The target is a DUF4258 domain-containing protein: MAAAYARGRKGILYATTLAKVTFTRVEIRASARKHGISDEAMLHAYRNALRYVELEYNGEVQLLVIGTDQTGRLIELVIPADQPPRIIHADELRQKFYSYLR

The starting binder is a nanobody (VHH): QVQLVESGGGLVQPGGRLRLSCAASGFTSEILIMQWYRQSPGTERELVAAILISDGNTDYGDSVKGRFTISRDNAKTTVYLEMNSLKPEDTATYYCSAVIETTRYWGRGTQVTVSS

Structure prediction before any mutation:
């Protein structure tokens, strides 16, 4: 619950949206596997997220999820806000996003 | 320079408890996240616990959930690991880590041994 409020600047992120993301099954799309993050690592970060950030891309809302994998590596996930919830991107947390941990 | 100093390790019987501390010093920017890791010879480093310093949000390794608790002091310069219901498989060197800006720093580690 402590990570339920995103630091987004241009969109609206409701508690109901975060609850839906955190309480439903999530699909892993092939695009999420491109950077070598294992499904297990993605699911750990998803289930135990440290920070949620609302992003806007071409008028569409996406959720940036920041967590760790089982070895403590910081992981970023991208999940579109529309249904169904799905991870479309996963990678080690890029340096430009470290400020979201503040 | 940045230093992370772990303390509180030792020998304990199965079922026992220990409290580890990690004190951070020498930093000039805010600490973003502090973590505990552990490693035994011949194994991969394993996440034990993480705490986001700004809001106190936490994560735990699957093998320690419900038994270990990470916390921070009011000054946000020291983190603790409360370890309960210790098992022989918890035997490892426990390392503290902190991310400050974009750089990760490590402590030297403290040994925890759980044995009859």
């Amino acid at each position: 619950m402590a990570a339920a409020y995103a630091r987004g600047r241009k969109g609206i992120l409701y508690a109901t949206t975060l609850a839906k993301v955190t309480f439903t099954r999530v699909e892993i799309r092939a695009s999420a596997r491109k950077h070598g993050i294992s499904d297990e690592a993605m699911l750990h970060a998803y289930r135990n997220a440290l920070r949620y950030v609302e992003l806007e891309y071409n008028g569409e809302v996406q959720l940036l999820v920041i967590g760790t994998d089982q070895t403590g590596r910081l992981i970023e996930l991208v999940i579109p806000a529309d249904q169904p919830p799905r991870i479309i991107h996963a990678d080690e947390l890029r340096q430009k996003f470290y400020s979201y941990l503040r | 320079q940045v230093q992370l100093v772990e303390s509180g390790g030792g020998l304990v019987q199965p079922g026992g408890r220990l409290r580890l501390s990690c004190a951070a010093s020498g930093f000039t920017s805010e600490i973003l996240i502090m973590q505990w890791y552990r490693q035994s010879p011949g194994t991969e480093r394993e996440l034990v616990a993480a705490i986001l310093i700004s809001d106190g949000n936490t994560d735990y390794g699957d093998s320690v959930k419900g038994r270990f608790t990470i916390s921070r002091d009011n000054a946000k310069t020291t983190v603790y690991l409360e370890m309960n219901s210790l098992k022989p498989e918890d035997t490892a060197t426990y390392y503290c880590s902190a991310v400050i800006e974009t750089t990760r720093y490590w402590g030297r580690g403290t040994q925890v041994t759980v044995s009859s």

Residues are numbered sequentially along each chain, not by an antibody scheme. On one side of the site, the target's C-terminal helix and tail present Gln95, Tyr98, Leu101 and Arg102. Its strands contribute Leu50, Arg51, Thr68 and Leu74, while His44, Asn48 and the turn from Gln70 to Gly72 add polar groups. The nanobody meets this mixed surface with its CDRs and part of its framework. All structures and outcomes here come from a structural model, so they are plausible predictions that no experiment has checked.

Each trial modifies the best design so far, the incumbent, and is compared with it.

## Trial 1: glycine at 54

The substitution p.Ser54Gly removes a CDR2 side chain. The serine hydrogen-bonds to target Arg51 and the backbone of Leu101, and rests against Arg102. Predicted binding is weaker, and the variant has no reliable pose. Losing the hydroxyl and loosening the loop could both contribute.

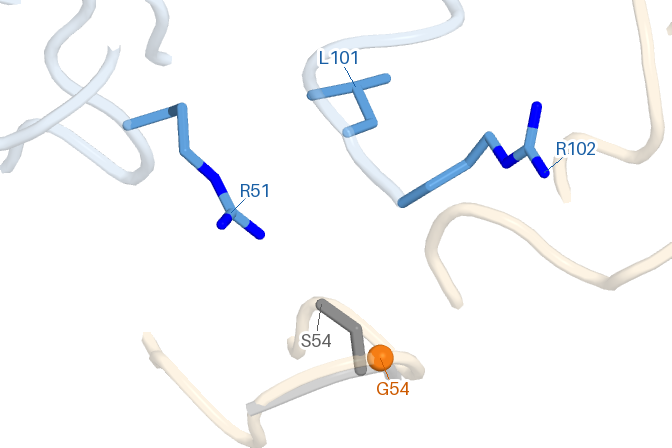
The p.Ser54Gly site, with the old side chain in gray, the new residue in orange and target Arg51, Leu101 and Arg102 in blue. In every panel, a dashed line is a polar contact in that particular model; some don't hold up in repeat predictions, and the text doesn't count them.

## Trial 2: proline at 54

With p.Ser54Pro, a rigid ring replaces the same serine beside target Arg51, Leu101 and Arg102. The variant ranks worse and cannot be placed with confidence. Since both a flexible and a rigid replacement lose, the missing hydroxyl is the simplest shared explanation.

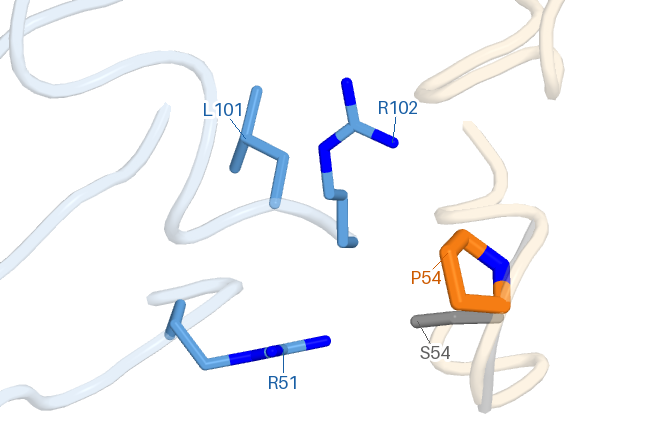
The p.Ser54Pro variant laid onto the incumbent's pose, with target Arg51, Leu101 and Arg102.

## Trial 3: aspartate at 35

Binder Gln35, in CDR1, hydrogen-bonds to the backbone of target Gly72, and p.Gln35Asp makes it shorter and acidic. This is predicted to impair binding. No dependable complex emerges, perhaps because a carboxylate is costly to shield from water beside the target's turn.

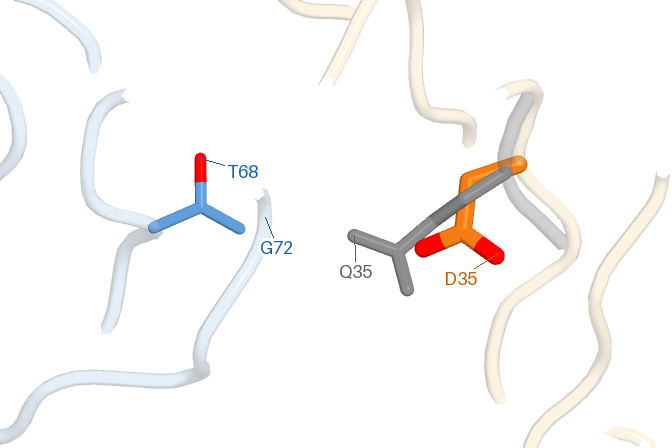
The p.Gln35Asp variant overlaid on the incumbent, near target Thr68 and Gly72.

## Trial 4: glycine at 99

In CDR3, p.Val99Gly takes away a side chain that leans on target Tyr98. Predicted affinity is lower, and the binding geometry becomes uncertain. The tyrosine ring probably needs a nonpolar partner, which glycine cannot supply.

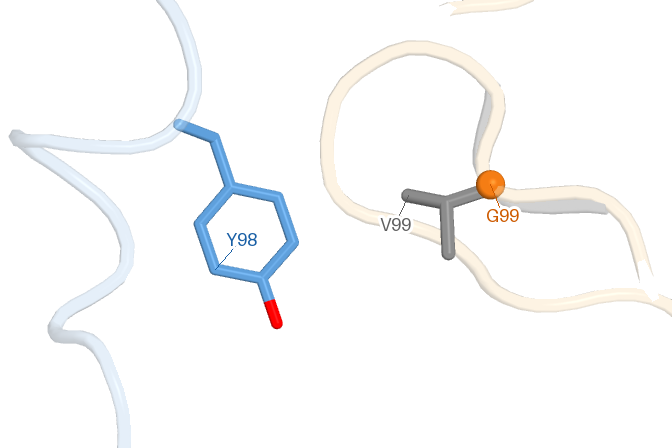
The p.Val99Gly variant in the incumbent's pose, beside target Tyr98.

## Trial 5: positions 32, 57 and 99

This trial combines p.Leu32Tyr, p.Asn57Phe and p.Val99Asp. Binder Leu32 sits against target Tyr98, Leu101 and Arg102, and binder Val99 also meets Tyr98. Binder Asn57 lies on target Leu50 and hydrogen-bonds to its backbone. The combination ranks worse, with no convincing pose. Crowding at 32, a lost hydrogen bond at 57 and charge at 99 are all plausible causes that cannot be separated here.

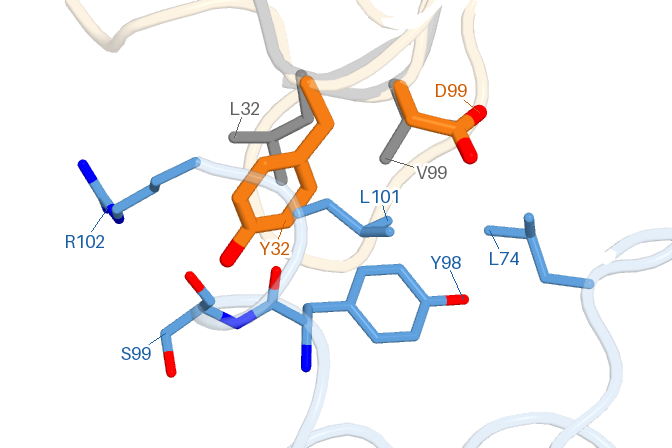
The substitutions p.Leu32Tyr and p.Val99Asp on the incumbent's pose, with target Leu74, Tyr98, Leu101 and Arg102.

## Trial 6: serine at 33

Binder Ile33 only grazes target Leu50 and Leu74, and p.Ile33Ser makes it small and polar. Binding is predicted to weaken, and the model settles on no clear arrangement. Such light contacts hardly explain the loss, though the isoleucine may support CDR1 or help exclude water from the leucines.

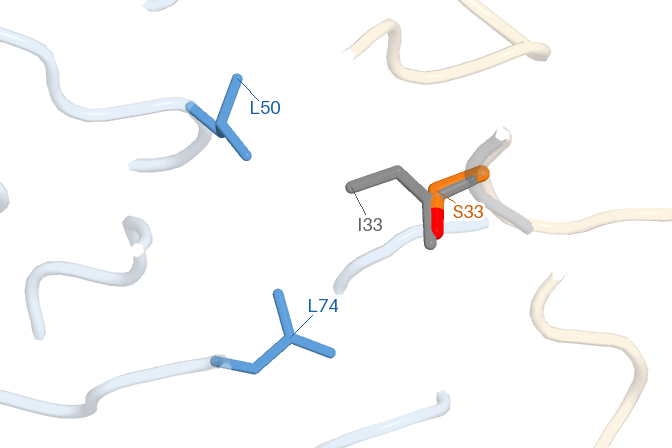
The p.Ile33Ser variant superposed on the incumbent, with target Leu50 and Leu74.

## Trial 7: positions 52, 57 and 59

CDR2 receives p.Leu52Arg, p.Asn57Tyr and p.Asp59Glu together. Its Leu52 touches target Leu50 and Leu101, and its Asn57 bonds to the Leu50 backbone. Binder Asp59 hydrogen-bonds to target His44 and Thr68 and lies against Asn48. Predicted affinity drops, leaving no trustworthy pose. An arginine between leucines is a reasonable suspect, but either of the other substitutions could be responsible.

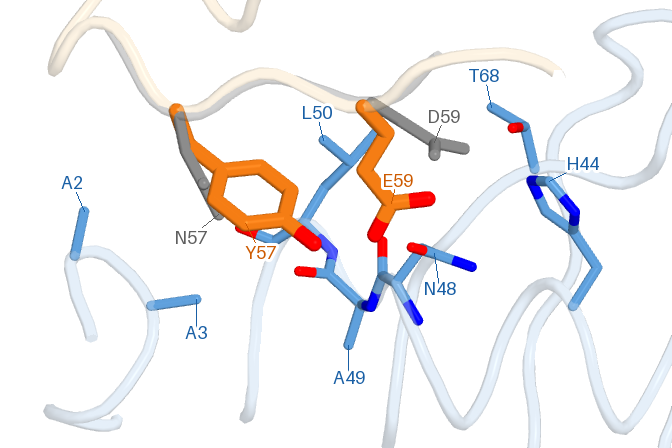
The substitutions p.Asp59Glu and p.Asn57Tyr overlaid on the incumbent, near target His44, Asn48, Leu50 and Thr68.

## Trial 8: arginine at 57

Here p.Asn57Arg alone replaces the amide that bonds to the backbone of target Leu50. It ranks worse, and its placement is unresolved. A short amide probably reaches that backbone more easily than a long side chain, whose positive charge may also sit poorly near target Arg51.

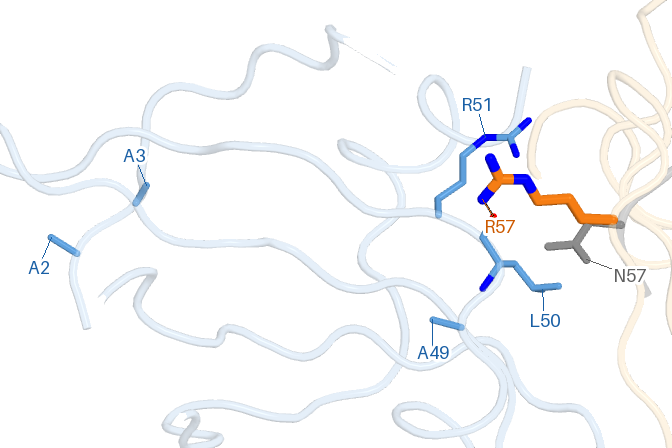
The p.Asn57Arg site with target Ala49, Leu50 and Arg51.

## Trial 9: leucine at 55

Asp55 in CDR2 forms a salt bridge with target Arg51, and p.Asp55Leu substitutes a hydrocarbon of similar shape. Predicted binding is weaker, without a well-defined complex. The likely cost is leaving the arginine without its countercharge.

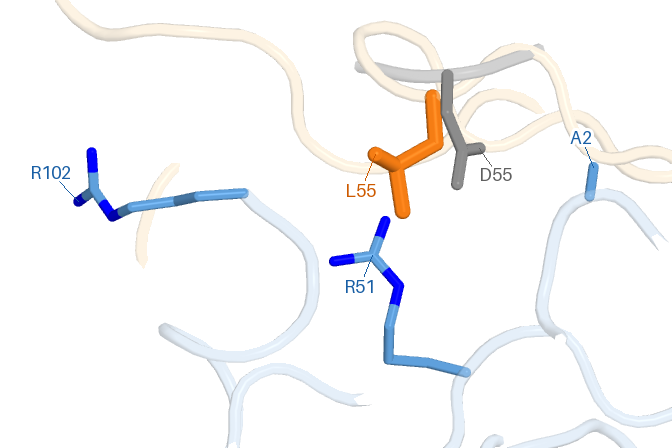
The p.Asp55Leu variant on the incumbent's pose, with target Arg51 and Arg102.

## Trial 10: valine at 58

The substitution p.Thr58Val exchanges a hydroxyl for a methyl on a CDR2 residue that just brushes target Leu50. It is predicted to improve binding and replaces the starting design as the incumbent. Valine touches Leu50 just as lightly, so the contacts do not explain the gain. It may act through the nanobody's own local structure.

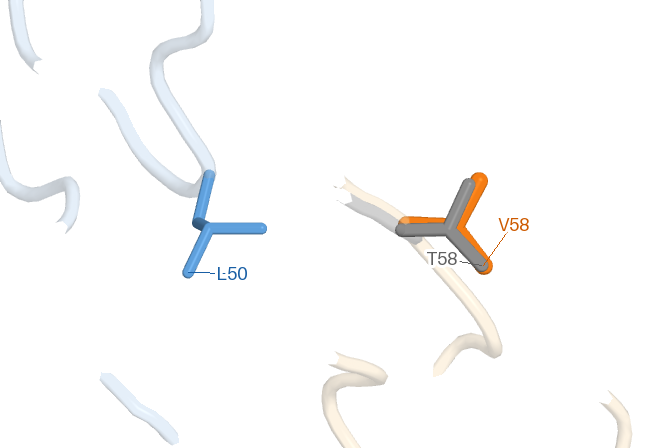
The p.Thr58Val site beside target Leu50.

## Trial 11: threonine at 59

Next, p.Asp59Thr changes the CDR2 aspartate that hydrogen-bonds to target His44 and Thr68 and contacts Asn48. Predicted affinity is higher, and the substitution is carried forward with Val58. Threonine changes partners, hydrogen-bonding to target Asn48 and packing against Leu50. A neutral residue with both a hydroxyl and a methyl seems to suit this boundary between polar and nonpolar surface.

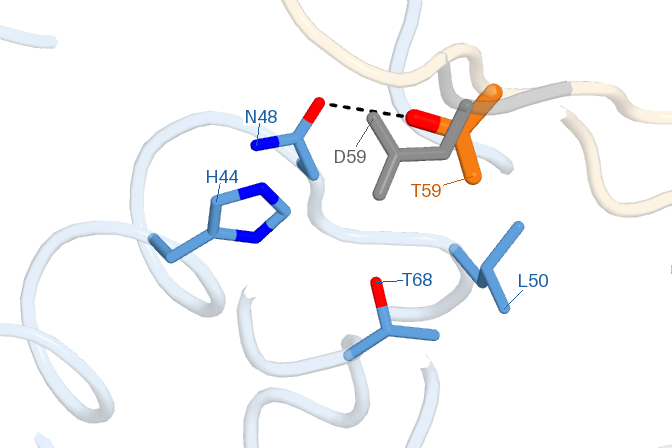
The p.Asp59Thr site among target His44, Asn48, Leu50 and Thr68.

## Trial 12: histidine at 35

With p.Gln35His, a ring replaces the glutamine that bonds to the backbone of target Gly72. The variant ranks far worse. Histidine loses the hydrogen bond and makes only glancing contact with target Thr68 and Gly72. Its rigid polar ring may be hard to accommodate without a bonding partner.

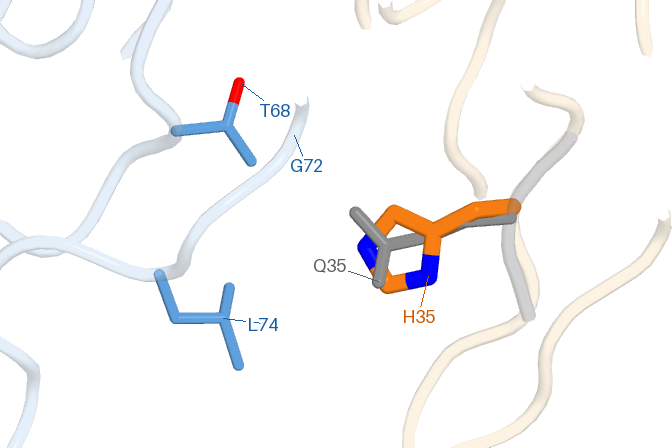
The p.Gln35His site with target Thr68, Gly72 and Leu74.

## Trial 13: leucine at 35

The substitution p.Gln35Leu puts an aliphatic side chain in place of that same donor to target Gly72. Predicted binding is essentially unchanged, so the incumbent stays. Leucine scarcely reaches Gly72 and cannot make the side-chain hydrogen bond. That bond therefore looks dispensable, and aspartate and histidine more likely suffer from their own charge, polarity or shape.

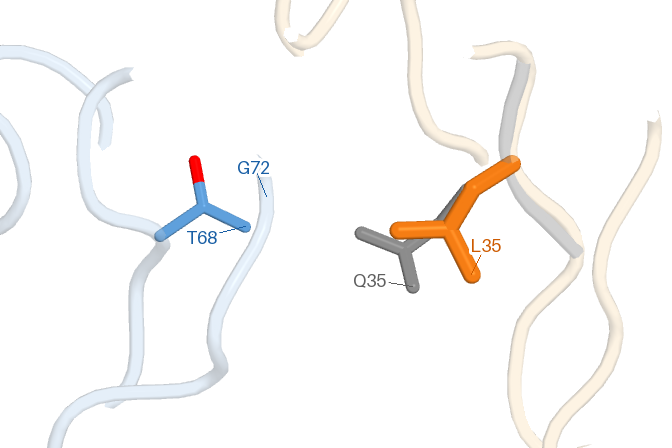
The p.Gln35Leu site near target Thr68 and Gly72.

## Trial 14: positions 30, 57 and 59

This trial joins p.Glu30Asp, p.Asn57Arg and p.Thr59Asp. Binder Glu30 has no persistent target contact, Asn57 bonds to the backbone of target Leu50, and binder Thr59 engages target Asn48 and Leu50. Predicted affinity is much lower, and no pose is credible. The result agrees with trials 8 and 11, which favor asparagine at 57 and threonine at 59 over these replacements. The effect at 30 remains unknown.

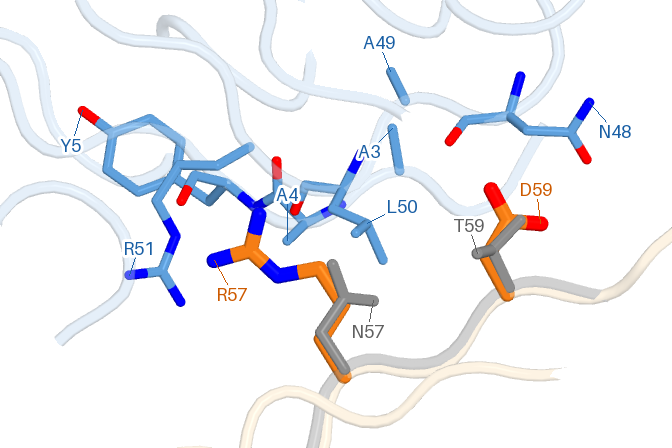
The substitutions p.Asn57Arg and p.Thr59Asp laid onto the incumbent's pose, with target Asn48, Leu50 and Arg51.

## Trial 15: positions 35, 99 and 102

Here p.Gln35Leu accompanies p.Val99Tyr and p.Thr102Pro. Binder Gln35 bonds to the target's Gly72 backbone. In CDR3, Val99 and Thr102 both contact target Tyr98, and the threonine also meets target Gln95. Predicted binding is much stronger, and all three substitutions enter the incumbent.

Tyr99 keeps the contact with target Tyr98 and extends to Leu74, packing against it and hydrogen-bonding to its backbone. The backbone of Pro102 hydrogen-bonds to target Gln95, while Leu35 merely skims Gly72. Elsewhere, binder Ile33 settles onto target Leu74 and Leu101, and binder Glu101 gains a salt bridge to target Arg102. Binder Tyr37 loses its bond and packing with target Gly72, and binder Leu52 leaves target Leu50.

Since Leu35 alone is neutral, the CDR3 pair probably drives the gain. Tyrosine may fill space that valine cannot, and proline may steady the loop, but neither is tested alone.

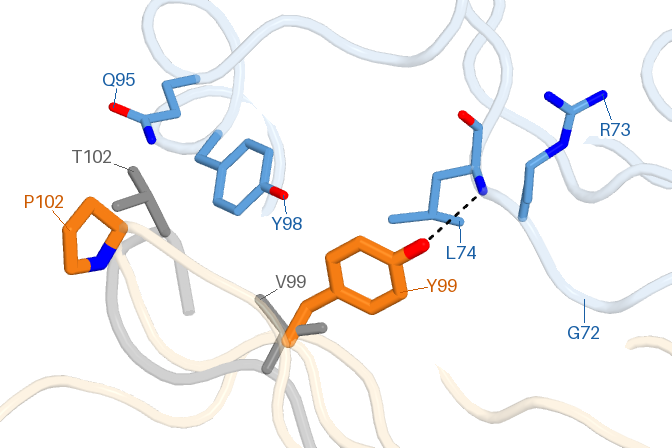
The substitutions p.Val99Tyr and p.Thr102Pro with target Leu74, Gln95 and Tyr98.

## Trial 16: phenylalanine at 52

Binder Leu52 now lies against target Arg51 and Leu101, and p.Leu52Phe enlarges it. This is predicted to impair binding severely. The ring keeps those partners and adds target Leu50, but the nanobody shifts. Its Tyr37 and Trp106 pick up target Gly72, and its Arg104 meets target Arg73. Meanwhile, binder Ile33 comes off target Leu74 and Leu101, and binder Leu47 loses its backbone hydrogen bond with target Gln70. The extra bulk seems to gain local contact at the expense of the overall fit.

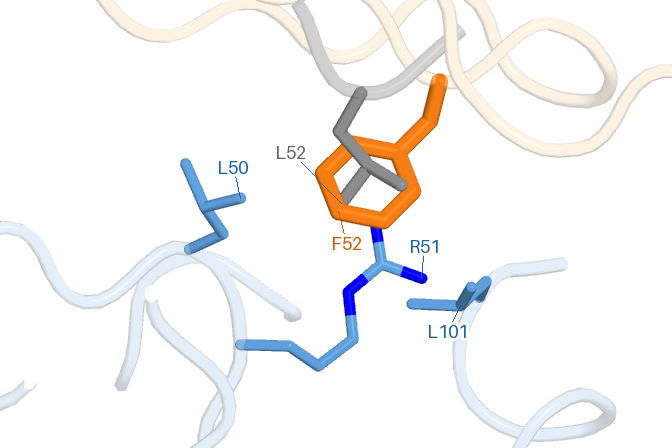
The p.Leu52Phe site with target Leu50, Arg51 and Leu101.

## Trial 17: leucine at 102

The substitution p.Pro102Leu replaces the CDR3 proline whose backbone bonds to target Gln95. The variant ranks far worse and has no reliable docking geometry. Leucine could make the same backbone bond, so loop shape or bulk is the likelier problem. Both proline and the original threonine are more compact.

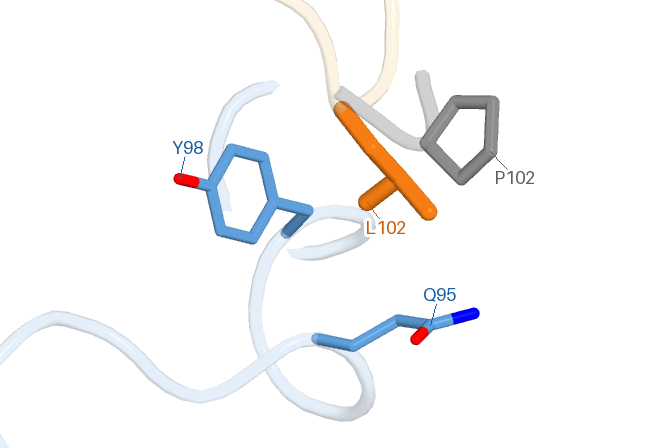
The p.Pro102Leu site beside target Gln95 and Tyr98.

## Trial 18: isoleucine at 32

In CDR1, p.Leu32Ile moves the branch point of a side chain nestled against target Tyr98, Leu101 and Arg102. Predicted affinity falls sharply. Isoleucine retains Leu101 and Arg102 but loses Tyr98. Binder Ile33 also loses target Leu101, and target Arg51 loses its packing with binder Leu52 and its bond to Ser54. New contacts from binder Leu52 to target Leu50 and binder Lys65 to target Asn48 apparently do not compensate. Branching next to the backbone probably fits this spot poorly and unsettles the neighbors.

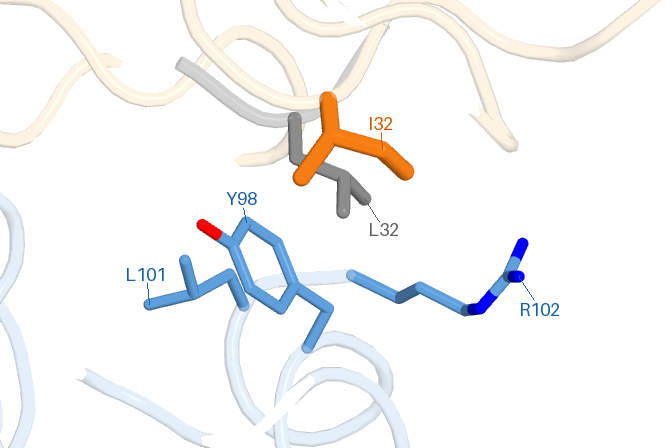
The p.Leu32Ile site with target Tyr98, Leu101 and Arg102.

## The resulting design and the target's preferences

The best design overall comes from trial 15. It carries p.Gln35Leu, p.Thr58Val, p.Asp59Thr, p.Val99Tyr and p.Thr102Pro, ranks far better than the start, and has a confidently predicted interface.

Its sequence is: QVQLVESGGGLVQPGGRLRLSCAASGFTSEILIMLWYRQSPGTERELVAAILISDGNVTYGDSVKGRFTISRDNAKTTVYLEMNSLKPEDTATYYCSAYIEPTRYWGRGTQVTVSS

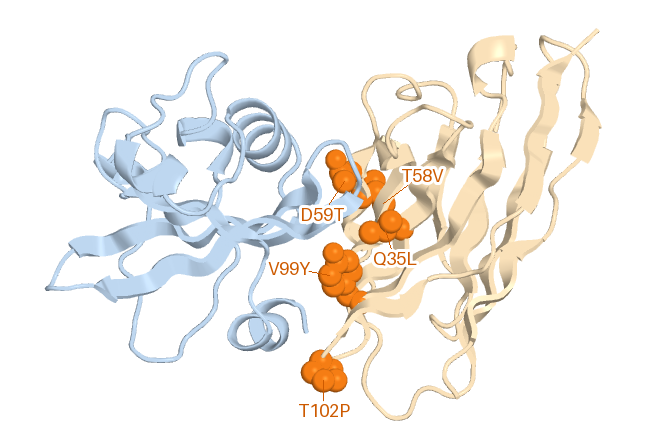
The final complex, with the target in pale blue, the binder in pale orange and the side chains that differ from the start as orange spheres.

The predictions favor a closely fitted nonpolar surface over target Leu74, Tyr98 and Leu101. On the binder, that means leucine at 32 and 52, isoleucine at 33, and tyrosine at 99 together with proline at 102. Shape matters as well as hydrophobicity, since isoleucine at 32, phenylalanine at 52 and leucine at 102 each carry a large predicted penalty.

Around that patch, the model prefers short polar side chains in CDR2: Ser54 and Asp55 for target Arg51, Asn57 for the backbone of target Leu50, and Thr59 for target Asn48. Valine is favored at 58, for no reason evident in the contacts, and position 35 accepts glutamine or leucine. The best design also pairs binder Glu101 with target Arg102 and the backbone of binder Leu47 with target Gln70, although neither binder position is varied. The predictions argue against aspartate or histidine at 35, arginine at 57, stripping nonpolar bulk from 33 or 99, and removing the polar partners of target Arg51.